# Side chains at a minibinder interface with a primase/polymerase domain protein

The target is a DNA primase/polymerase bifunctional N-terminal domain-containing protein from Streptomyces.

Target sequence, which may cover a single domain: MRSAPHQQAVEWLAAAATDPRACKREWEHGTSGAVLLPAGRFWDVLNVPEEIGLLALDALLRLPLPMPGPTLADFGAHRIGFFLPPDPESYWVGQDIRYSGRGSWVAAPSPRRTNGPLRWLVPPDGQGTLHLPTALEVALHQAVGMLSELVNGGRSRTGGGAAPPGPVVGGLH

Starting minibinder sequence: GVEELIDQLEEVTDEIERGATVENLDRAVKLVTRLREIAPDNPRARAAIERAMEVILRKGGFTFGPERN

Modelled complex:
Amino acid sequence: MRSAPHQQAVEWLAAAATDPRACKREWEHGTSGAVLLPAGRFWDVLNVPEEIGLLALDALLRLPLPMPGPTLADFGAHRIGFFLPPDPESYWVGQDIRYSGRGSWVAAPSPRRTNGPLRWLVPPDGQGTLHLPTALEVALHQAVGMLSELVNGGRSRTGGGAAPPGPVVGGLH
Amino acid sequence: GVEELIDQLEEVTDEIERGATVENLDRAVKLVTRLREIAPDNPRARAAIERAMEVILRKGGFTFGPERN
Repeated sequence: MRSAPHQQAVEWLAAAATDPRACKREWEHGTSGAVLLPAGRFWDVLNVPEEIGLLALDALLRLPLPMPGPTLADFGAHRIGFFLPPDPESYWVGQDIRYSGRGSWVAAPSPRRTNGPLRWLVPPDGQGTLHLPTALEVALHQAVGMLSELVNGGRSRTGGGAAPPGPVVGGLH
Repeated sequence: GVEELIDQLEEVTDEIERGATVENLDRAVKLVTRLREIAPDNPRARAAIERAMEVILRKGGFTFGPERN
């Protein structure tokens, strides 16, 4: 019998829930398909605009290093969430970003969710892999630069367009 | 009891429909969590939770709570 790698991911993500069994039941039988999980214990989430998030993820995926950490898309709201190690002193600067740590909630579908507007672009692997903050910072910086080039390069021969989005910078203590 | 918690969840869901705030989203999450724990098979609770989750996701998004950015 083949082990279910998705089951390891399910157990890992559900471990964040107040009641992991209820979480798993809700993923299996609930109509919403998502469970509200508390951030801050096992992971935090950096929530960024969709275009920035997709460009950053593409940059991370081009690296020869291991797969990036869990990455969740809310295409209905045009947002991407990057799962990071919990860090109460973490400080992220950027236009229209949200950092969710202790005290925050994250609506997460089952790691098996492969379709629909709220789904994993990179599902949890069940081994505890999370985004490396420094790699994510570099990728987000590259994404902002690429978006700025698309906006300015295509339209900015005379200057005077809307300001490009600012850099997204992860903080250290 | 359970019926009182269900009434509270339906009420806060109506509040969120009129305007999501960090406070009313947090209250709704706590009620959903509690009802899933103590009344997992109660049909009225399940219906209220189903509605609340739809409204939370539509009005509040997939991450919410105190901001630190």

The structures and binding outcomes here are all computed predictions, with no measured affinities behind them.

## Helix 3 and the C-terminal tail

What does Arg46Ser, in the binder's helix 3, do to the starting design? Predicted binding stays about the same. The arginine only grazes the target's His29, and serine finds no lasting partner, so there seems to be little to lose. The starting sequence remains the working design, the best so far and the basis for the next trial.

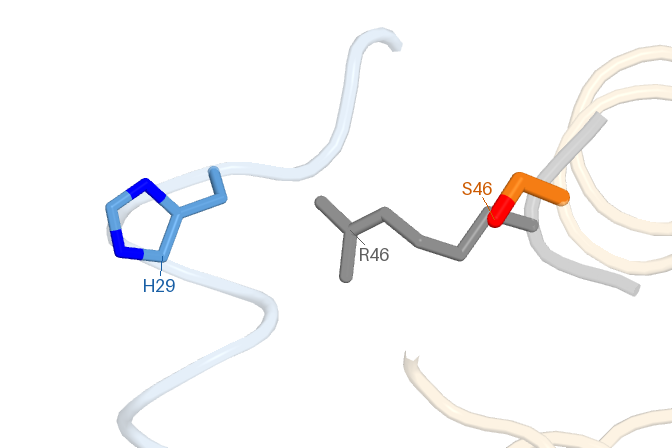
Arg46Ser near the target's His29, with the old side chain in gray, the new one in orange and target residues in blue. Throughout, dashed lines are the polar contacts of just the one model drawn; the text follows the consensus of the predictions, so the two can differ.

How does Met53Ile, further along that helix, fare? It makes no clear difference to predicted binding. Methionine lies against the target's Ser32, Ala34 and Leu36, and isoleucine, also nonpolar, keeps Ala34 and Leu36. Binder Val29 loses target Leu36 while binder Leu57 gains target Ala107, changes that may balance out. Met53 stays.

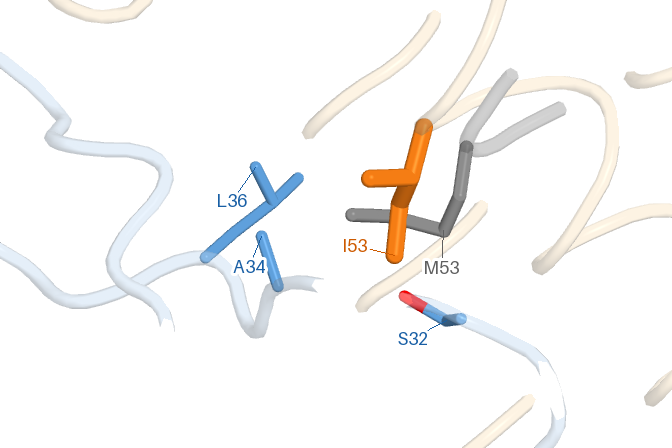
Met53Ile beside the target's Ser32, Ala34 and Leu36.

What follows from Thr63Tyr, in the loop that forms the binder's tail? This mutation is predicted to impair binding severely. Threonine hydrogen-bonds to the target's Asn47 and rests against its Val106. With tyrosine, the binder cannot be placed reliably, so the new contacts are unknown. The ring may be too large for a site that suits a small polar group. Thr63 is kept.

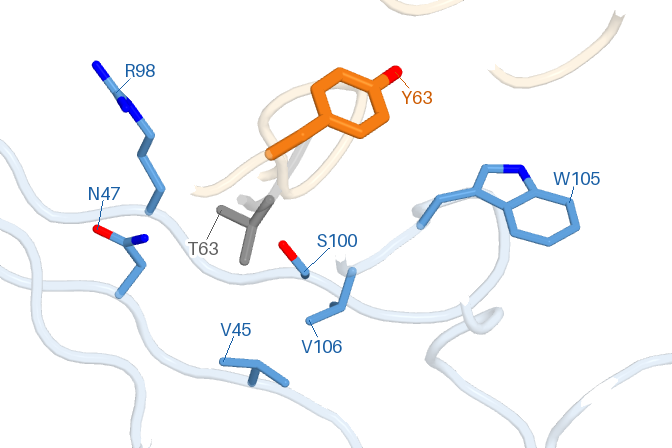
Thr63Tyr among target residues including Asn47, Arg98, Trp105 and Val106.

Near the tail's tip, what is the effect of Arg68Leu? Leucine is predicted to impair binding. Arginine forms a salt bridge with target Asp44, hydrogen-bonds to the target backbone at Asp87 and Pro88, and leans on Pro88 and Tyr99. Leucine touches target Tyr99 and Gly101 but cannot replace the polar links, which probably explains the decline. Arg68 remains.

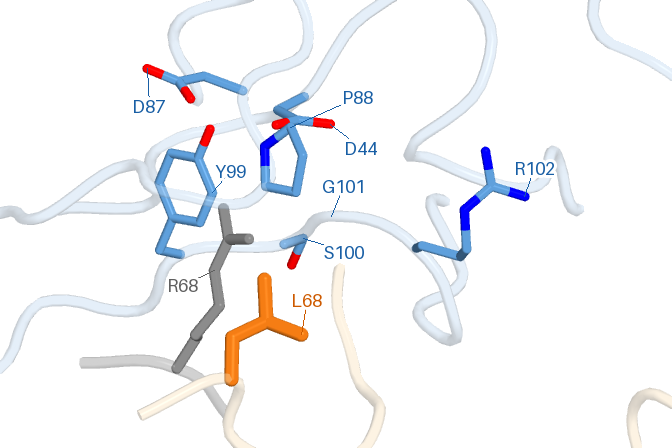
Arg68Leu with the target's Asp44, Asp87, Pro88, Tyr99 and Gly101.

Back in helix 3, how does Leu57Phe compare? It is predicted to impair binding greatly, and is dropped. Leucine just brushes the target's Ala107 and Leu118, whereas phenylalanine presses against its Ala34, Leu36 and Ala107. Binder Met53 meanwhile loses target Ser32. The ring may crowd a patch that Met53 already occupies, though the contacts alone do not explain so large a loss.

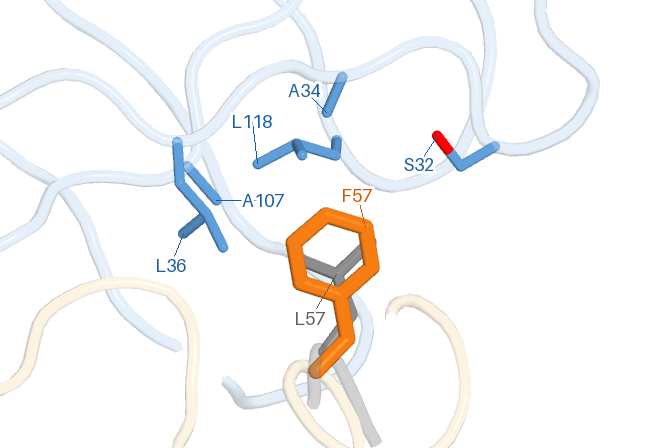
Leu57Phe near the target's Ser32, Ala34, Leu36, Ala107 and Leu118.

## The tail along the target's strands

What happens when Phe64Trp exchanges one aromatic side chain for another? The exchange is predicted to impair binding. Both residues lie against target Trp105 and share a backbone hydrogen bond with it, but only phenylalanine also reaches target Leu36. The smaller ring seems to fit this hydrophobic surface better, and the working design keeps it.

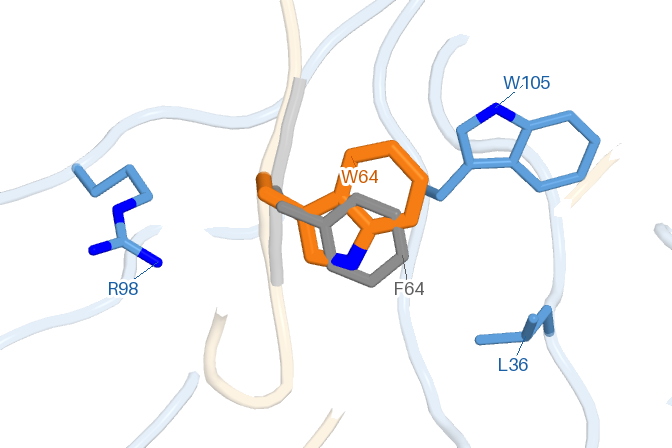
Phe64Trp beside the target's Leu36, Arg98 and Trp105.

Does Pro66Thr alter the picture? Binding is predicted to be essentially unchanged. Proline sits against target Gly103, while threonine uses its backbone to hydrogen-bond with target Gly103 and Ser104. Binder Leu57 also gains contact with target Ala107. The new bonds may only offset the loss of proline's rigidity, and Pro66 is retained.

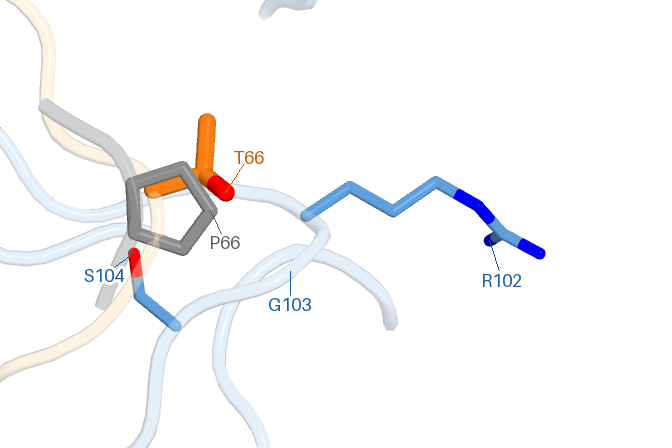
Pro66Thr next to the target's Arg102, Gly103 and Ser104.

One residue further on, what does Glu67Gly do? It is predicted to impair binding. Glutamate has no persistent target contact, and glycine only skims target Tyr99. Binder Arg68 even gains hydrogen bonds to the target backbone at Ser90 and Tyr99, so the contacts do not account for the result. Glycine's flexibility might make the tail costlier to hold in place. Glu67 stays.

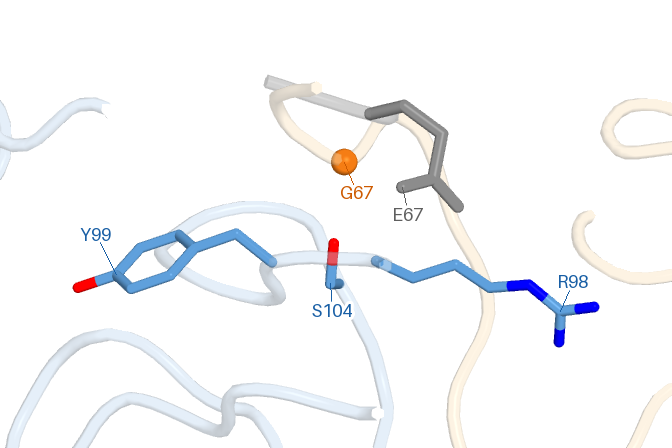
Glu67Gly near the target's Arg98, Tyr99 and Ser104.

How does the interface respond to the hydroxyl added by Phe62Tyr? The addition is predicted to impair binding. Phenylalanine nestles among the target's Asn47, Leu72, Asp74, Arg79, Gly81 and Leu118, and pairs backbone to backbone with its Ala107. With tyrosine the binder shifts, and these contacts give way to a hydrogen bond from the tyrosine's backbone to target Trp105.

Binder Thr63 trades target Asn47 and Val106 for Asp74, and binder Phe64 loses target Leu36, although binder Val32 and Leu57 pick up target Leu36 and Ala107, respectively. The pocket probably cannot accommodate the hydroxyl, and Phe62 is kept.

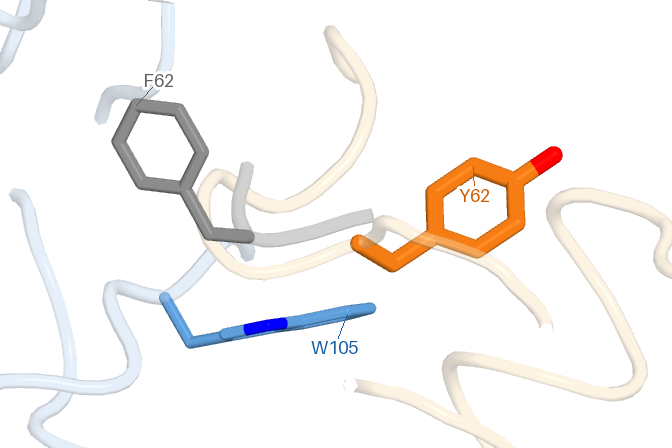
Phe62Tyr with the target's Trp105, the old binder overlaid on the new pose.

## Helix 2 and the adjoining loop

What comes of Glu37Ser, in the binder's helix 2? Serine is predicted to improve binding. Glutamate has no stable partner on the target, whereas serine touches and hydrogen-bonds to target Asp19. Binder Thr33 also meets target Thr18, and binder Arg68 bonds to the backbone of target Ser90. A short, neutral donor plausibly suits Asp19 better than another negative charge. Ser37 enters the working design.

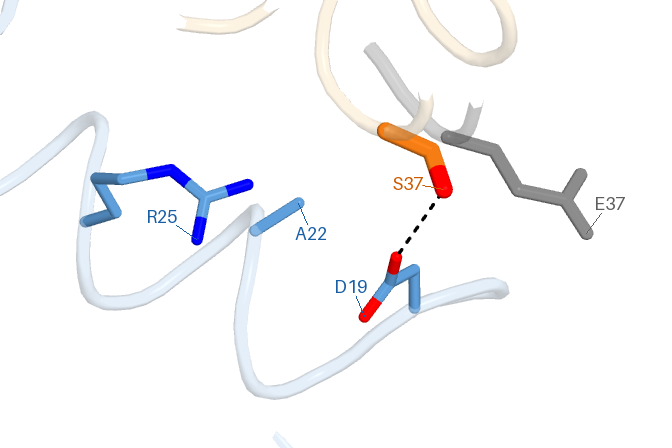
Glu37Ser beside the target's Asp19, Ala22 and Arg25.

In the loop after that helix, how does Pro40Glu turn out? The mutation is predicted to impair binding. Both side chains rest against target Arg25, and glutamate adds a salt bridge to it, so the contacts offer no explanation. Proline may brace the loop in a way that outweighs the charge pair. Pro40 stays.

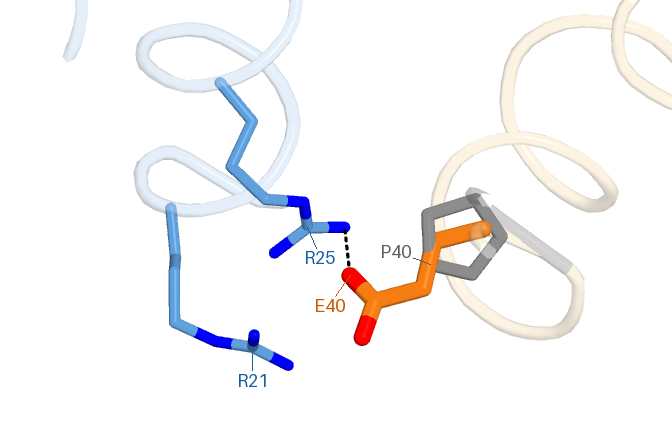
Pro40Glu near the target's Arg21 and Arg25.

What is the result of Val29Phe, earlier in helix 2? Phenylalanine is predicted to impair binding sharply. Valine fits against the target's Leu36 and Trp105, but the variant yields no trustworthy bound arrangement. A bulky ring probably lacks room between the helix and this surface. The working design is unchanged.

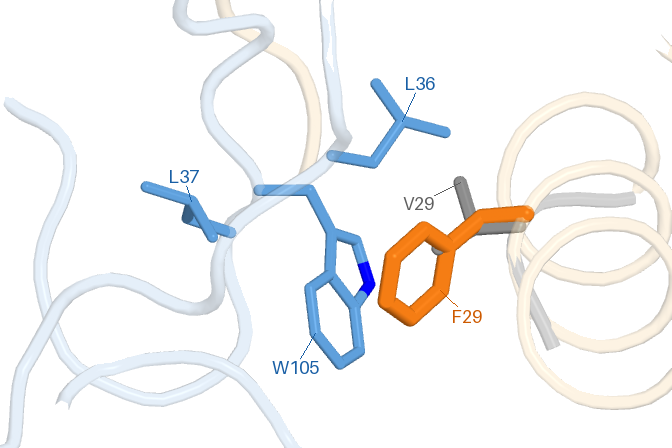
Val29Phe with the target's Leu36, Leu37 and Trp105.

And what is the result of Val29Ala? This mutation is predicted to improve binding. Alanine gives up valine's contact with target Leu36 but keeps target Trp105, which binder Lys30 now touches too. Together with the phenylalanine trial, this suggests that a small side chain lets the helix settle against the tryptophan. Ala29 is carried forward alongside Ser37.

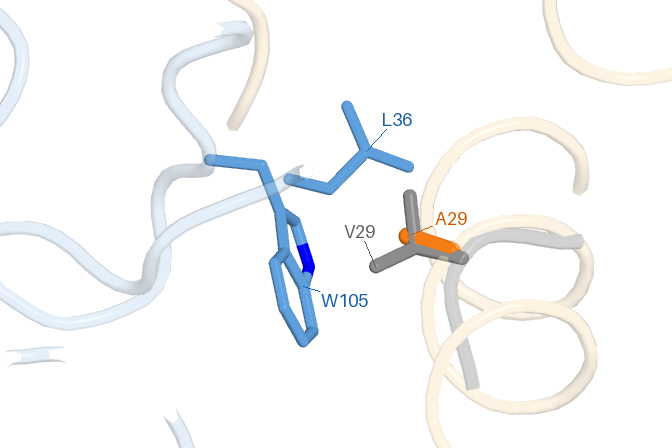
Val29Ala with the target's Leu36 and Trp105.

## The tip of the tail

In this working design, what does Arg68Ile do? It leaves predicted binding roughly level and is not adopted. Arginine here hydrogen-bonds to the target backbone at Asp87 and Ser90 and lies against Pro88 and Tyr99, while isoleucine touches target Tyr99 and Gly101, as leucine does. Arginine now has no salt bridge with target Asp44 to lose, which may explain the milder outcome, but the two trials differ in both side chain and background.

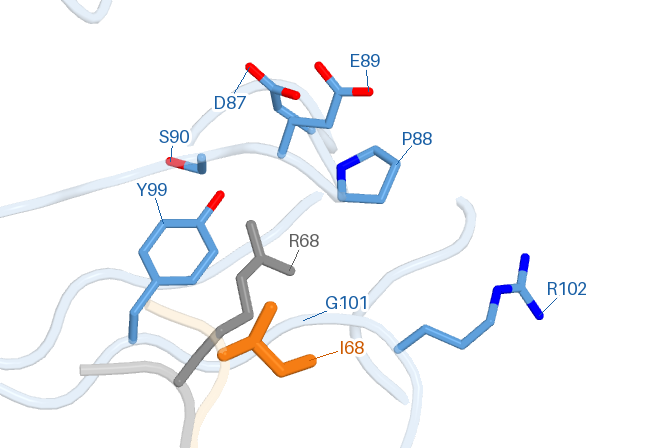
Arg68Ile among target residues including Asp87, Pro88, Ser90, Tyr99 and Gly101.

## The target-facing side of helix 2

How does Thr33Glu affect the design? Little changes in predicted binding. Threonine contacts target Thr18, whereas glutamate reaches target Leu36, touching it and hydrogen-bonding to its backbone. Binder Arg36 also gains target Val35. This looks like an even trade, and Thr33 remains.

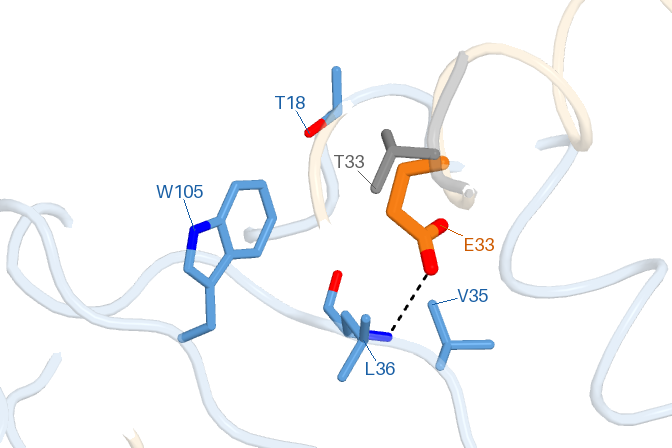
Thr33Glu near the target's Thr18, Val35, Leu36 and Trp105.

What happens when Arg36Ile replaces a charged side chain with a nonpolar one? Predicted binding holds about steady. Arginine lies against target Glu26, forms a salt bridge with it, and hydrogen-bonds to target Ser32 and the backbone of Ala34. Isoleucine loses those polar links but touches target Ala22 and Glu26, and its backbone still bonds to target Arg25. Binder Arg46 takes over the salt bridge, perhaps compensating. Arg36 is kept.

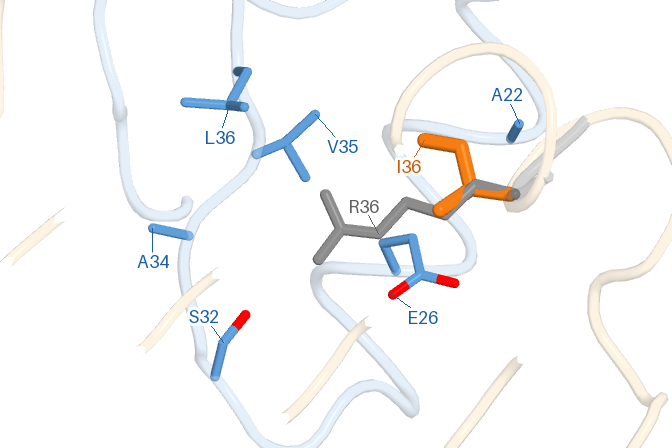
Arg36Ile among target residues including Ala22, Glu26, Ser32 and Ala34.

How does Arg36Asn, a short polar replacement, compare with the working design? The two are predicted to bind about equally. Asparagine retains the backbone bond to target Arg25 and the contact with target Glu26, while arginine's side-chain bonds disappear. Binder Arg46 again pairs with Glu26, supporting the idea that either arginine can serve this acidic residue. The mutation is not carried forward.

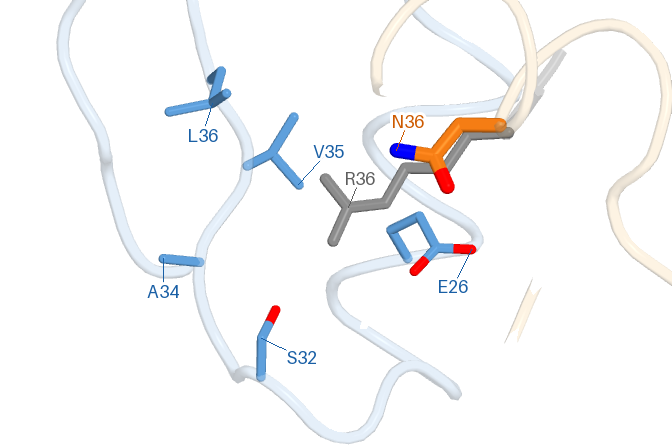
Arg36Asn among target residues including Glu26, Ser32 and Ala34.

## The interface as a whole

The best design overall carries Val29Ala and Glu37Ser, which together are predicted to improve binding greatly over the start, and its interface is modelled with confidence.

Final sequence: GVEELIDQLEEVTDEIERGATVENLDRAAKLVTRLRSIAPDNPRARAAIERAMEVILRKGGFTFGPERN

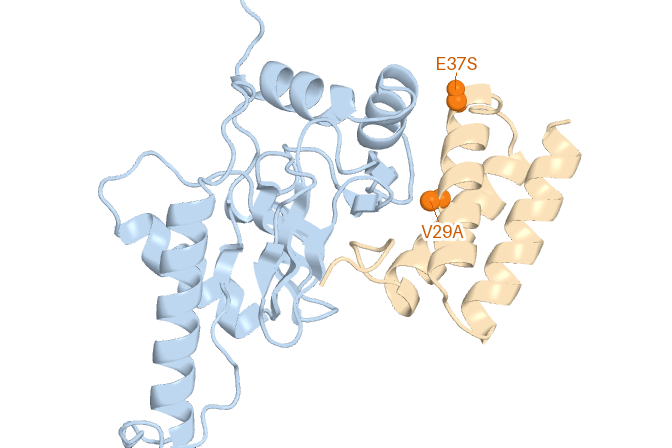
The final complex, with the target in pale blue, the binder in pale orange and the side chains changed by Val29Ala and Glu37Ser as orange spheres.

The predictions favor a binder whose tail pairs its backbone with the target's Trp105 and Ala107. That tail does best with phenylalanine at 62 for the pocket around target Leu72 and Leu118, a small polar threonine at 63 for target Asn47, and phenylalanine at 64 against target Leu36 and Trp105. On helix 2, they favor small residues: alanine at 29 against target Trp105, which binder Asp26 and Lys30 also engage, and serine at 37 facing target Asp19.

Binder position 53 accepts methionine or isoleucine over target Ala34 and Leu36, and positions 33, 36, 46 and 66 tolerate the alternatives tried, though an arginine partners target Glu26 in each variant at 36. Arginine is the safer choice at 68. The predictions argue against larger aromatics at binder positions 29, 57 and 62 to 64, against glycine at 67, and against trading Pro40 for glutamate, even where the change adds a contact.